Tuning an antibody against a bacterial resolvase-like protein

The target is a resolvase-like protein from bacteria, possibly one domain of a longer chain. The binder is an antibody Fv, made of heavy and light variable domains.

Target sequence: MTGLKIGYARVSTTGQDLTAQREGLIAFGVHPDEVYVDHGLTGTNRTRPGLREALAAVRSGDTLVVTKLDRLARSLPDARNIADELTTKGVTLSIGGS

Starting antibody: VH: EVQLQESGPSLVKPSQTLSLTCSVTGDSVTNGIWNWIRKFPGNKLEYMGYIDKNGDIYYNPSLESRISITRDTSKNQYYLQLNSVTTEDTATYFCARDDEEVDLAYWGQGTTLTVSS VL: QAVVTQESALTTSPGETVTLTCRSSTGALTEGSNVNWVQEKPDHLFTGLIGGISNRLPGVPARFSGSLIGDKAALTITGAQTEDEAIYFCALRKGKNFVFGGGTKLTVL

The two are predicted to dock like this:
């Protein structure tokens, strides 16, 4: 792996969920400064500004890391669309450290 | 073997626009990521931005209101414009190209710009 | 705002092993970090050495290696030579941006 690992978390209202996702991303090698977050109950949650920031931060050769697929995608079609965007950018998707 | 050469004025006045050219040989400017970096007096380096093979651009947020990076594929050159310069923009300016696994791998020899009235 | 810190100066002798370090103020560097090392010789001669923490640019002598040591990135020169006298900068990727350290002046006597 030659690029940067960038992490994405999507959390509910509880701080415990955010802590757990951050710890998981750090365990997969994501630096804390490279973790981007969306909060599930905020008005901005529909636009997913954290995901947009994460996608804006990656370059070809980087890896986007999520702890579970359902943190990234709301459905299988959504997952395919995101994966296609990452492939176009030359970015690897890692789910659960894989 | 890719080679890069910066060119442009060595002296500009405050409030003017700095315009620099990077001339590329040994590879096409449409292949890879093409960067601008500057070095201030006192060994401080600042990353300025890039243009990639697709013409997509990144600018350092600290410069975003003033910076423009463009290219001319027919001349195999890419360019830096920095608007509204001040004496704090006095630096040596470098163009650089990434390699596959090493960012900022190949550098030009730099061009020194002084901003002075 | 991340501050990237390097030793300001180091002195070594020909044949010795010397290690330069690069630390981020915002936390330990990890295997997923992207750290690049560049060498500056007199008259602004910059050359890339190492990227992605440990990937050596083709043509760079094998005596140069990159690694993580504890919470820092490190550039090790195994068997330093007089022509290795230079200033060495690390550049830490921050998204699409880079944050440079202040550089380490290496003297080889």
């Amino acid at each position: 792996m030659t690029g940067l690992k960038i992490g994405y978390a999507r959390v509910s209202t509880t701080g415990q969920d955010l802590t757990a996702q951050r710890e998981g991303l750090i365990a997969f090698g994501v630096h804390p400064d490279e973790v981007y977050v969306d909060h599930g109950l905020t008005g901005t949650n529909r636009t997913r500004p954290g995901l947009r920031e994460a996608l804006a931060a990656v370059r070809s050769g980087d890896t986007l890391v999520v702890t579970k697929l359902d943190r990234l995608a709301r459905s299988l079609p959504d997952a395919r669309n995101i994966a296609d965007e990452l492939t176009t950018k030359g970015v690897t998707l890692s789910i659960g450290g894989s | 073997e890719v080679q890069l050469q910066e060119s442009g004025p060595s002296l500009v006045k405050p409030s003017q626009t700095l315009s620099l050219t990077c001339s590329v040989t040994g590879d096409s400017v449409t292949n890879g990521i093409w960067n601008w970096i500057r070095k201030f007096p006192g060994n401080k380096l600042e990353y300025m931005g890039y243009i990639d093979k697709n013409g997509d651009i990144y600018y350092n947020p600290s410069l975003e209101s003033r910076i423009s990076i463009t290219r001319d594929t027919s001349k195999n050159q890419y360019y830096l414009q920095l608007n509204s310069v001040t004496t704090e923009d006095t630096a040596t300016y470098f163009c650089a190209r990434d390699d596959e696994e090493v960012d900022l791998a190949y550098w030009g020899q730099g061009t020194t710009l002084t901003v002075s009235s | 705002q991340a501050v990237v810190t390097q030793e300001s100066a180091l002195t070594t002798s020909p044949g010795e092993t010397v290690t330069l370090t690069c630390r981020s103020s915002t936390g330990a560097l990890t295997e997923g970090s992207n750290v690049n090392w560049v060498q500056e010789k007199p008259d602004h001669l910059f050359t890339g050495l190492i990227g992605g923490i440990s990937n050596r640019l083709p043509g760079v002598p094998a005596r140069f290696s990159g690694s993580l040591i504890g919470d820092k990135a490190a550039l090790t020169i195994t068997g330093a030579q007089t022509e290795d006298e230079a200033i060495y900068f690390c550049a830490l990727r921050k998204g699409k941006n880079f944050v440079f350290g202040g550089g380490t002046k290496l003297t080889v006597l």

The site is mostly loops, spanning the target's N-terminus and the stretches from Gly29 to Glu34 and Ala56 to Asp62. At the start, the heavy chain mainly meets target Arg59, while the light chain's CDR-L1 and CDR-L3 loops spread across the site. Antibody residues are marked heavy or light and numbered sequentially along each chain.

Each variant is built on the best design so far, called the reference. All structures and outcomes here are model predictions, untested by experiment.

1. What happens when light Gly27 goes to His and light Lys94 to Trp? Predicted affinity decreases sharply. In the reference, the glycine's backbone hydrogen-bonds to target His31 and the lysine forms a salt bridge with target Asp33. The variant has no reliable binding pose. Tryptophan cannot replace that charge pairing, though either bulky newcomer could be responsible.

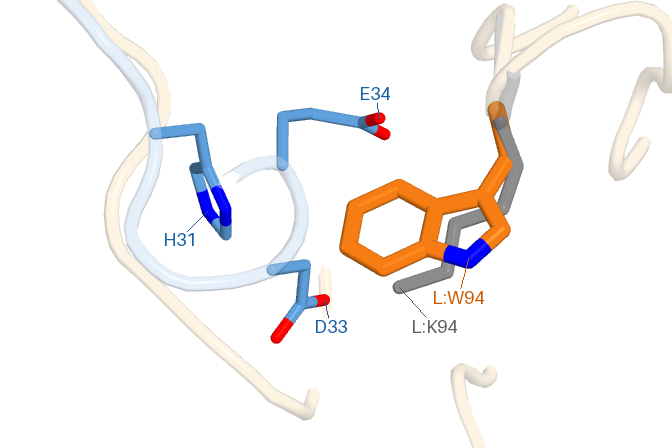
Light Lys94 to Trp on the reference pose near target His31, Asp33 and Glu34, with the old side chain gray, the new one orange and target residues blue. Dashes in these pictures mark polar contacts in a single prediction; only those that persist from model to model count as bonds in the text.

2. How about light Gly32 to Ala with light Lys96 to Arg? This pair comes out ahead in the prediction and becomes the reference. Light Ala32 rests against target His31, giving up the glycine's backbone bonds to target Lys5 and Gly29. Light Arg96 keeps the hydrogen bond to target Ala56's backbone and lies along target Ala57, Val58 and Arg59. Its broad, flat tip may suit that surface, but the edits' contributions cannot be separated here.

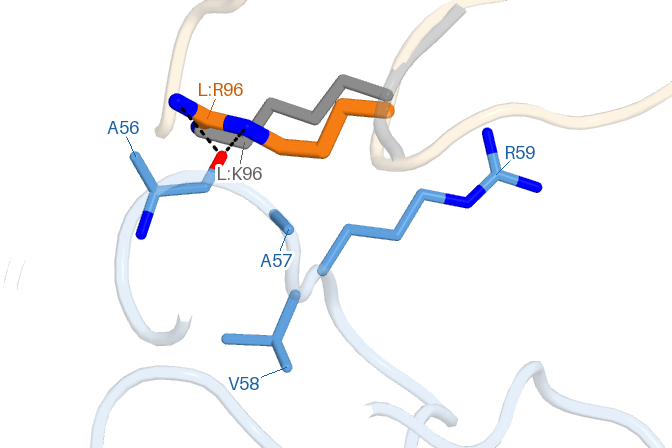
Light Lys96 to Arg beside target Ala56, Ala57, Val58 and Arg59.

3. What do heavy Ile33 to Leu and light Arg93 to Ile do? The calculation strongly disfavors them and finds no dependable pose. Heavy Ile33 sits against target Arg59, while light Arg93 touches target Leu4 and Arg59 and forms a salt bridge with target Asp62. Removing that charge seems a more drastic change than swapping one hydrophobic isomer for another.

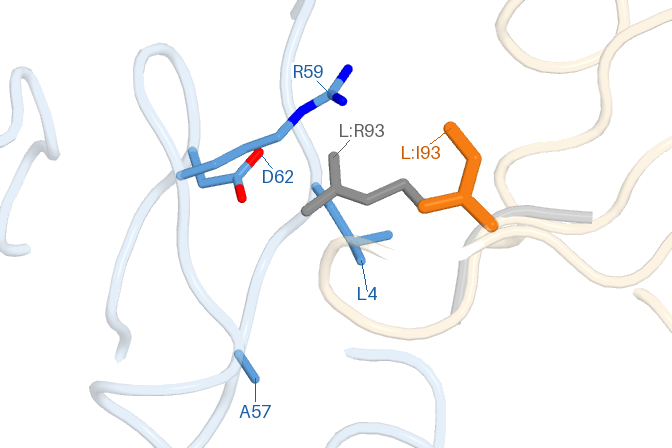
Light Arg93 to Ile on the reference pose, with target Leu4, Ala57, Arg59 and Asp62.

4. Where do heavy Ile33 to Phe and heavy Val102 to Gly lead? Predicted affinity increases, and both are carried forward. The phenylalanine keeps the contact with target Arg59, and aromatic rings are generally good partners for arginine. The valine had no consistent contact, and the glycine only grazes Arg59. The antibody repositions, bringing heavy Asp99, Glu100 and Glu101 against target Arg59 and Ser60 while heavy Tyr50 and Asp103 let go of Arg59. Glycine may help CDR-H3 settle this way.

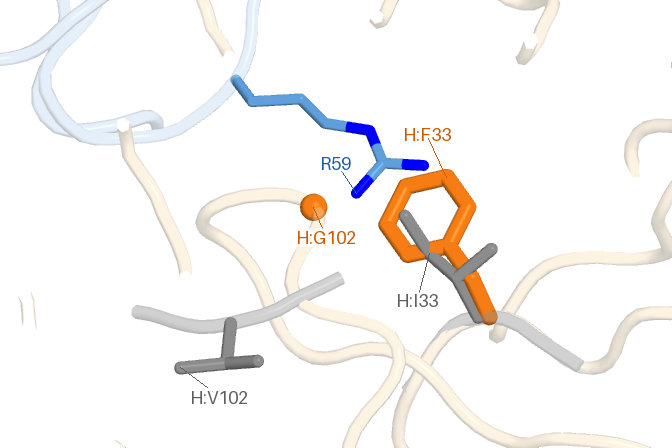
Heavy Ile33 to Phe and Val102 to Gly near target Arg59, with the old binder laid onto the new pose.

5. What if heavy Gly102 returns to Val and light Arg96 to Lys? The variant falls behind in the prediction. In the reference's shifted pose, light Arg96 forms a salt bridge with target Glu53, whereas the lysine bonds to target Ala56's backbone. The antibody moves again, regaining the heavy Tyr50 and Asp103 contacts with target Arg59 but losing bonds from heavy Asp98, Asp99 and Glu100. Either reversal could account for the drop.

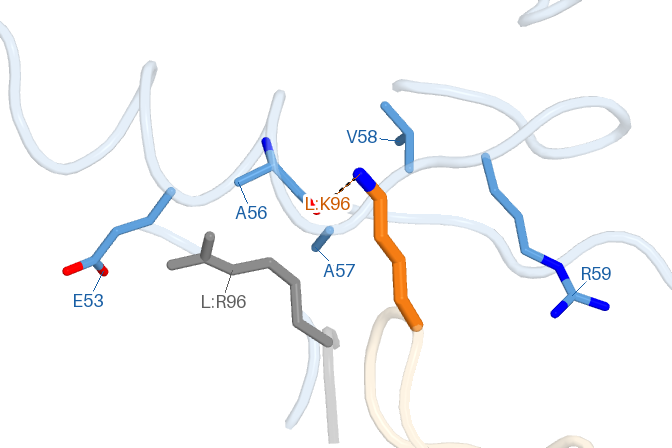
Light Arg96 to Lys among target Glu53 and Ala56 through Arg59.

6. How do light Ser54 to Asn and light Gly95 to Ala fare? They come out far behind in the prediction. Light position 54 only brushes target Thr2 either way, and light 95 keeps its backbone bond to target Glu34. Elsewhere, CDR-L1 loses backbone bonds to target His31 and Lys5. The added methyl may nudge the neighboring loop, but the edited residues' own contacts do not explain so large a loss.

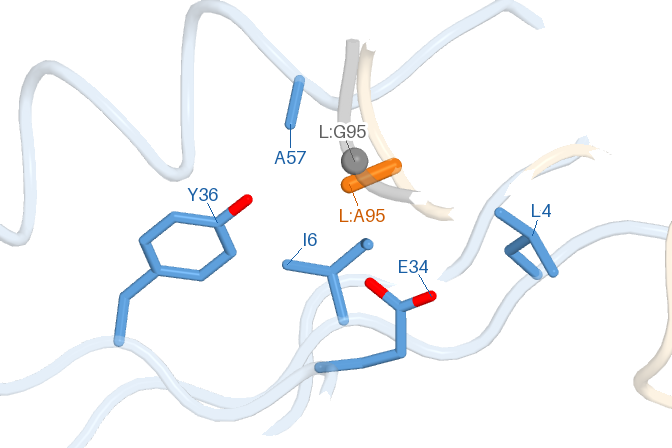
Light Gly95 to Ala near target Leu4, Ile6, Glu34, Tyr36 and Ala57.

7. What follows from heavy Asp98 to Tyr and light Gly95 to Val? Predicted affinity decreases steeply, and no trustworthy pose emerges. Tyrosine removes the charge behind heavy Asp98's salt bridge with target Arg59. Valine adds a branched side chain where the light chain's backbone meets target Glu34. Together with variant 6, this suggests little room at light 95, although both tests include a second edit.

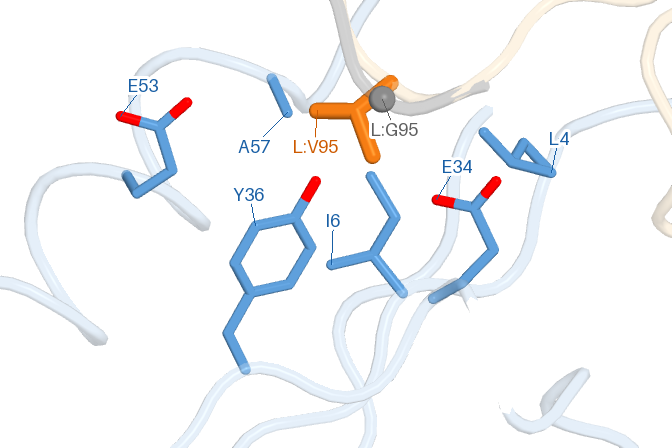
Light Gly95 to Val on the reference pose, near target Glu34, Tyr36 and Ala57.

8. What does light Arg93 to Ser do alone? It is heavily disfavored by the calculation, which cannot place the antibody with confidence. The arginine lies against target Leu4 and Arg59, bonds to target Ala57's backbone and pairs with target Asp62. Serine has neither the length nor the charge for this. Those contacts apparently outweigh any repulsion from target Arg59, and losing them could also explain variant 3.

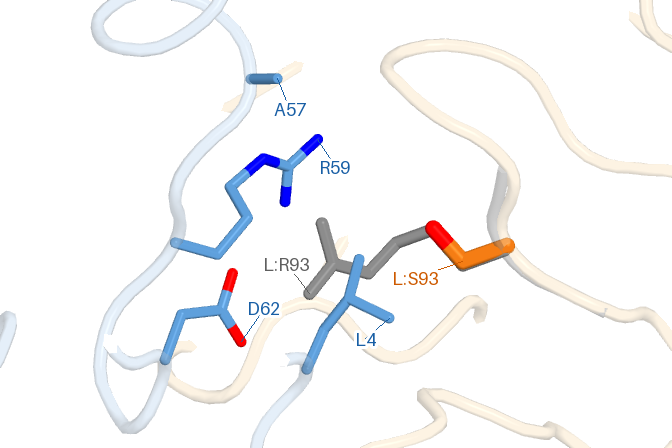
Light Arg93 to Ser on the reference pose, with target Leu4, Ala57, Arg59 and Asp62.

9. And light Arg96 to Lys by itself? Predicted affinity drops by a wide margin. The arginine's salt bridge to target Glu53 and its contact with target Ala56 disappear, leaving the lysine against target Ala57 only. Since the charge is unchanged, arginine's longer reach and richer hydrogen bonding are the likely difference.

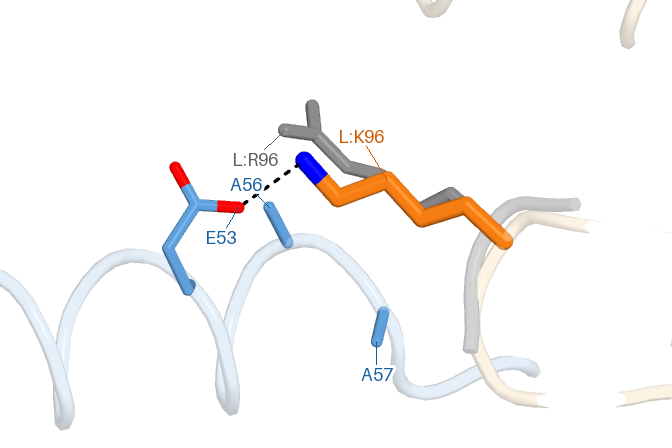
Light Arg96 to Lys beside target Glu53, Ala56 and Ala57.

10. What comes of heavy Gly102 to Trp with light Arg96 to Ile? The pair trails far behind in the prediction, with no well-defined pose. Isoleucine cannot form the salt bridge with target Glu53, and tryptophan puts a large ring where glycine just skims target Arg59. Given variant 9, losing the arginine might be enough, so the tryptophan's share is unclear.

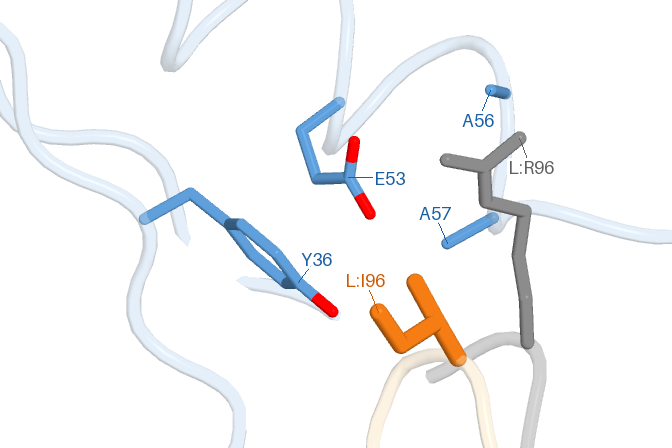
Light Arg96 to Ile on the reference pose, near target Tyr36, Glu53, Ala56 and Ala57.

11. What about heavy Asp98 to Arg and heavy Glu101 to Tyr? The calculation strongly disfavors this variant and yields no convincing pose. Heavy Asp98's salt bridge with target Arg59 gives way to a possible repulsion between arginines, while a ring replaces the glutamate resting on target Ser60. The charge reversal is a plausible cause, though it is not tested alone.

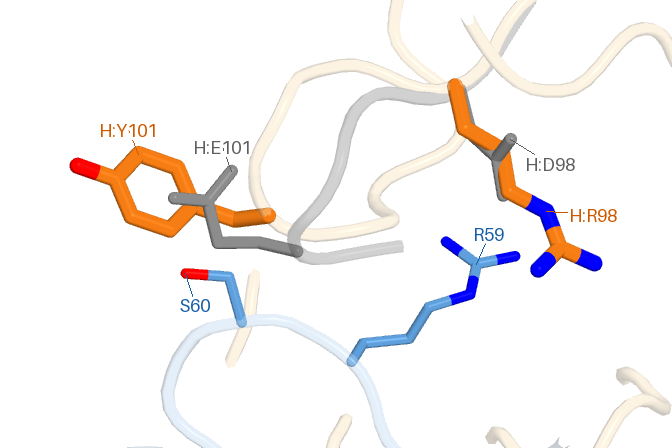
Heavy Asp98 to Arg and Glu101 to Tyr on the reference pose, beside target Arg59 and Ser60.

12. How does the antibody respond to heavy Glu100 to Thr and light Ala32 to Tyr? Predicted affinity decreases. The pose shifts, and heavy 100 trades its backbone bond with target Ser60 for a contact with target Gly61. Light Ala32, which in the reference bonds to target Lys5's backbone, gives way to a tyrosine lying against target Gly29. The ring may be too large for that close approach, though either edit could drive the shift.

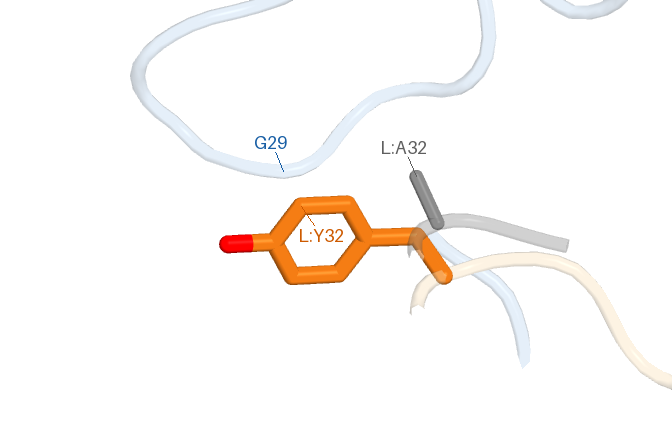
Light Ala32 to Tyr near target Gly29, with the old binder laid onto the new pose.

13. What is the effect of light Glu31 to Lys? It is favored by the calculation and becomes the reference. The glutamate only grazes target Thr2 and Gly3, and the lysine only Gly3, so direct contacts do not explain the gain. Longer-range electrostatics may contribute.

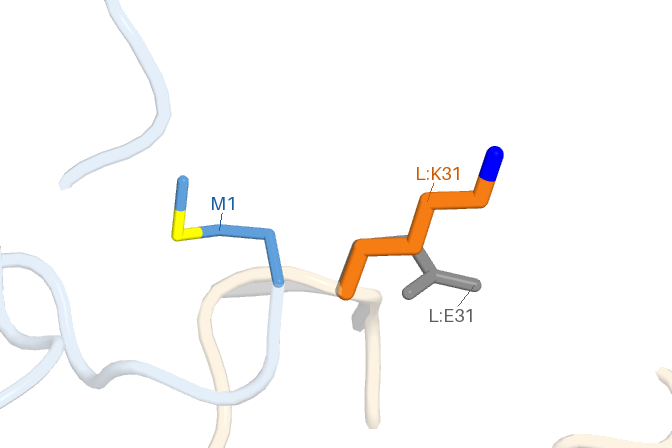
Light Glu31 to Lys near target Met1.

14. What changes with light Thr26 to Asp? This edit comes out behind in the prediction. The backbone bond to target His31 survives, and the aspartate adds a contact with that histidine. It also brings a negative charge close to target Asp33, and that repulsion probably outweighs the extra contact.

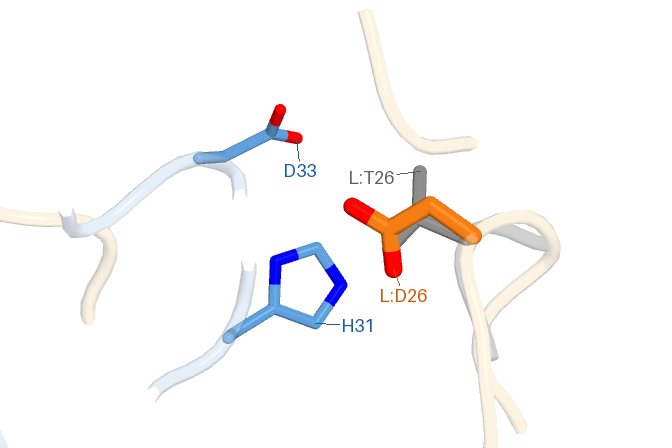
Light Thr26 to Asp beside target His31 and Asp33.

15. How does heavy Glu100 to Lys turn out? Predicted affinity increases, and the edit is kept. The backbone bond with target Ser60 goes, and the lysine merely brushes target Met1 and Thr2. The antibody repositions so that heavy Tyr50 and Asp103 engage target Arg59 in place of heavy Asp98 and Asp99, while heavy Phe33 reaches target Ser60. The benefit seems indirect, perhaps from easing the crowd of negative charges in CDR-H3.

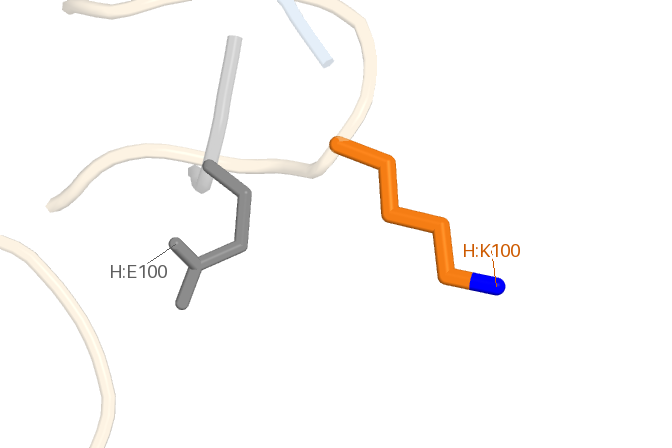
Heavy Glu100 to Lys, with the old binder laid onto the new pose and no target residue close enough to draw.

16. What results from light Arg96 to Lys with light Phe98 to Val? The calculation disfavors the pair. Lysine keeps the bond to target Ala56's backbone but touches Ala56 in place of target Val58. Valine loses the phenylalanine's faint contact with target Arg59. These modest changes do not single out a cause, though the result agrees with the earlier preference for arginine.

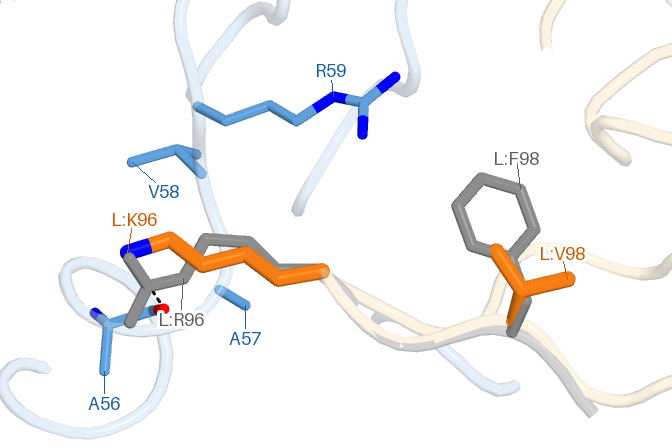
Light Arg96 to Lys and Phe98 to Val beside target Ala56 through Arg59.

The best design is variant 15, which comes out far ahead of the start in the prediction and has a confidently modelled interface. It carries heavy Phe33, Lys100 and Gly102, and light Lys31, Ala32 and Arg96.

Final antibody: VH: EVQLQESGPSLVKPSQTLSLTCSVTGDSVTNGFWNWIRKFPGNKLEYMGYIDKNGDIYYNPSLESRISITRDTSKNQYYLQLNSVTTEDTATYFCARDDKEGDLAYWGQGTTLTVSS VL: QAVVTQESALTTSPGETVTLTCRSSTGALTKASNVNWVQEKPDHLFTGLIGGISNRLPGVPARFSGSLIGDKAALTITGAQTEDEAIYFCALRKGRNFVFGGGTKLTVL

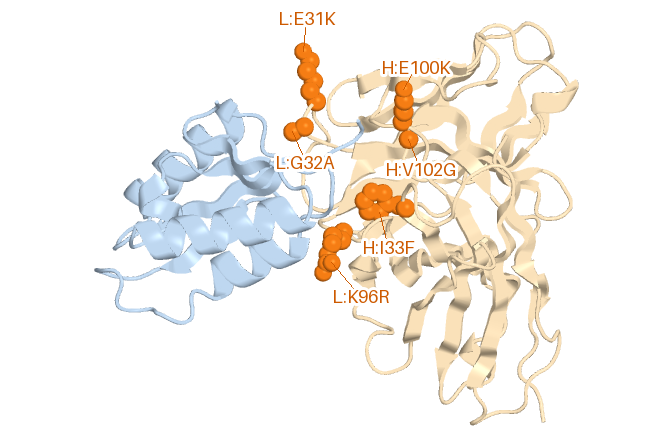
The final complex, with the target pale blue, the binder pale orange and side chains that differ from the start as orange spheres.

So what does this target want? The predictions most clearly favor two arginines in CDR-L3. Light Arg93 bridges to target Asp62, and light Arg96 follows the target from Ala56 to Arg59, where even lysine is a poorer substitute. Around target Arg59, the favored arrangement has the aromatic rings of heavy Phe33 and Tyr50 and an acidic partner, here heavy Asp103. Target Asp33 is met by positive light Lys94 and neutral, polar light Thr26, while light Ala28, Thr30 and Ala32 hold target His31.

The calculations also favor lysine over glutamate at peripheral light 31 and heavy 100. Small residues look preferable at light 27, 32 and 95 and heavy 102, though that evidence comes only from paired edits. The predictions argue against replacing either CDR-L3 arginine or putting an acid beside target Asp33 and, more tentatively, against stripping away the acid that pairs with target Arg59.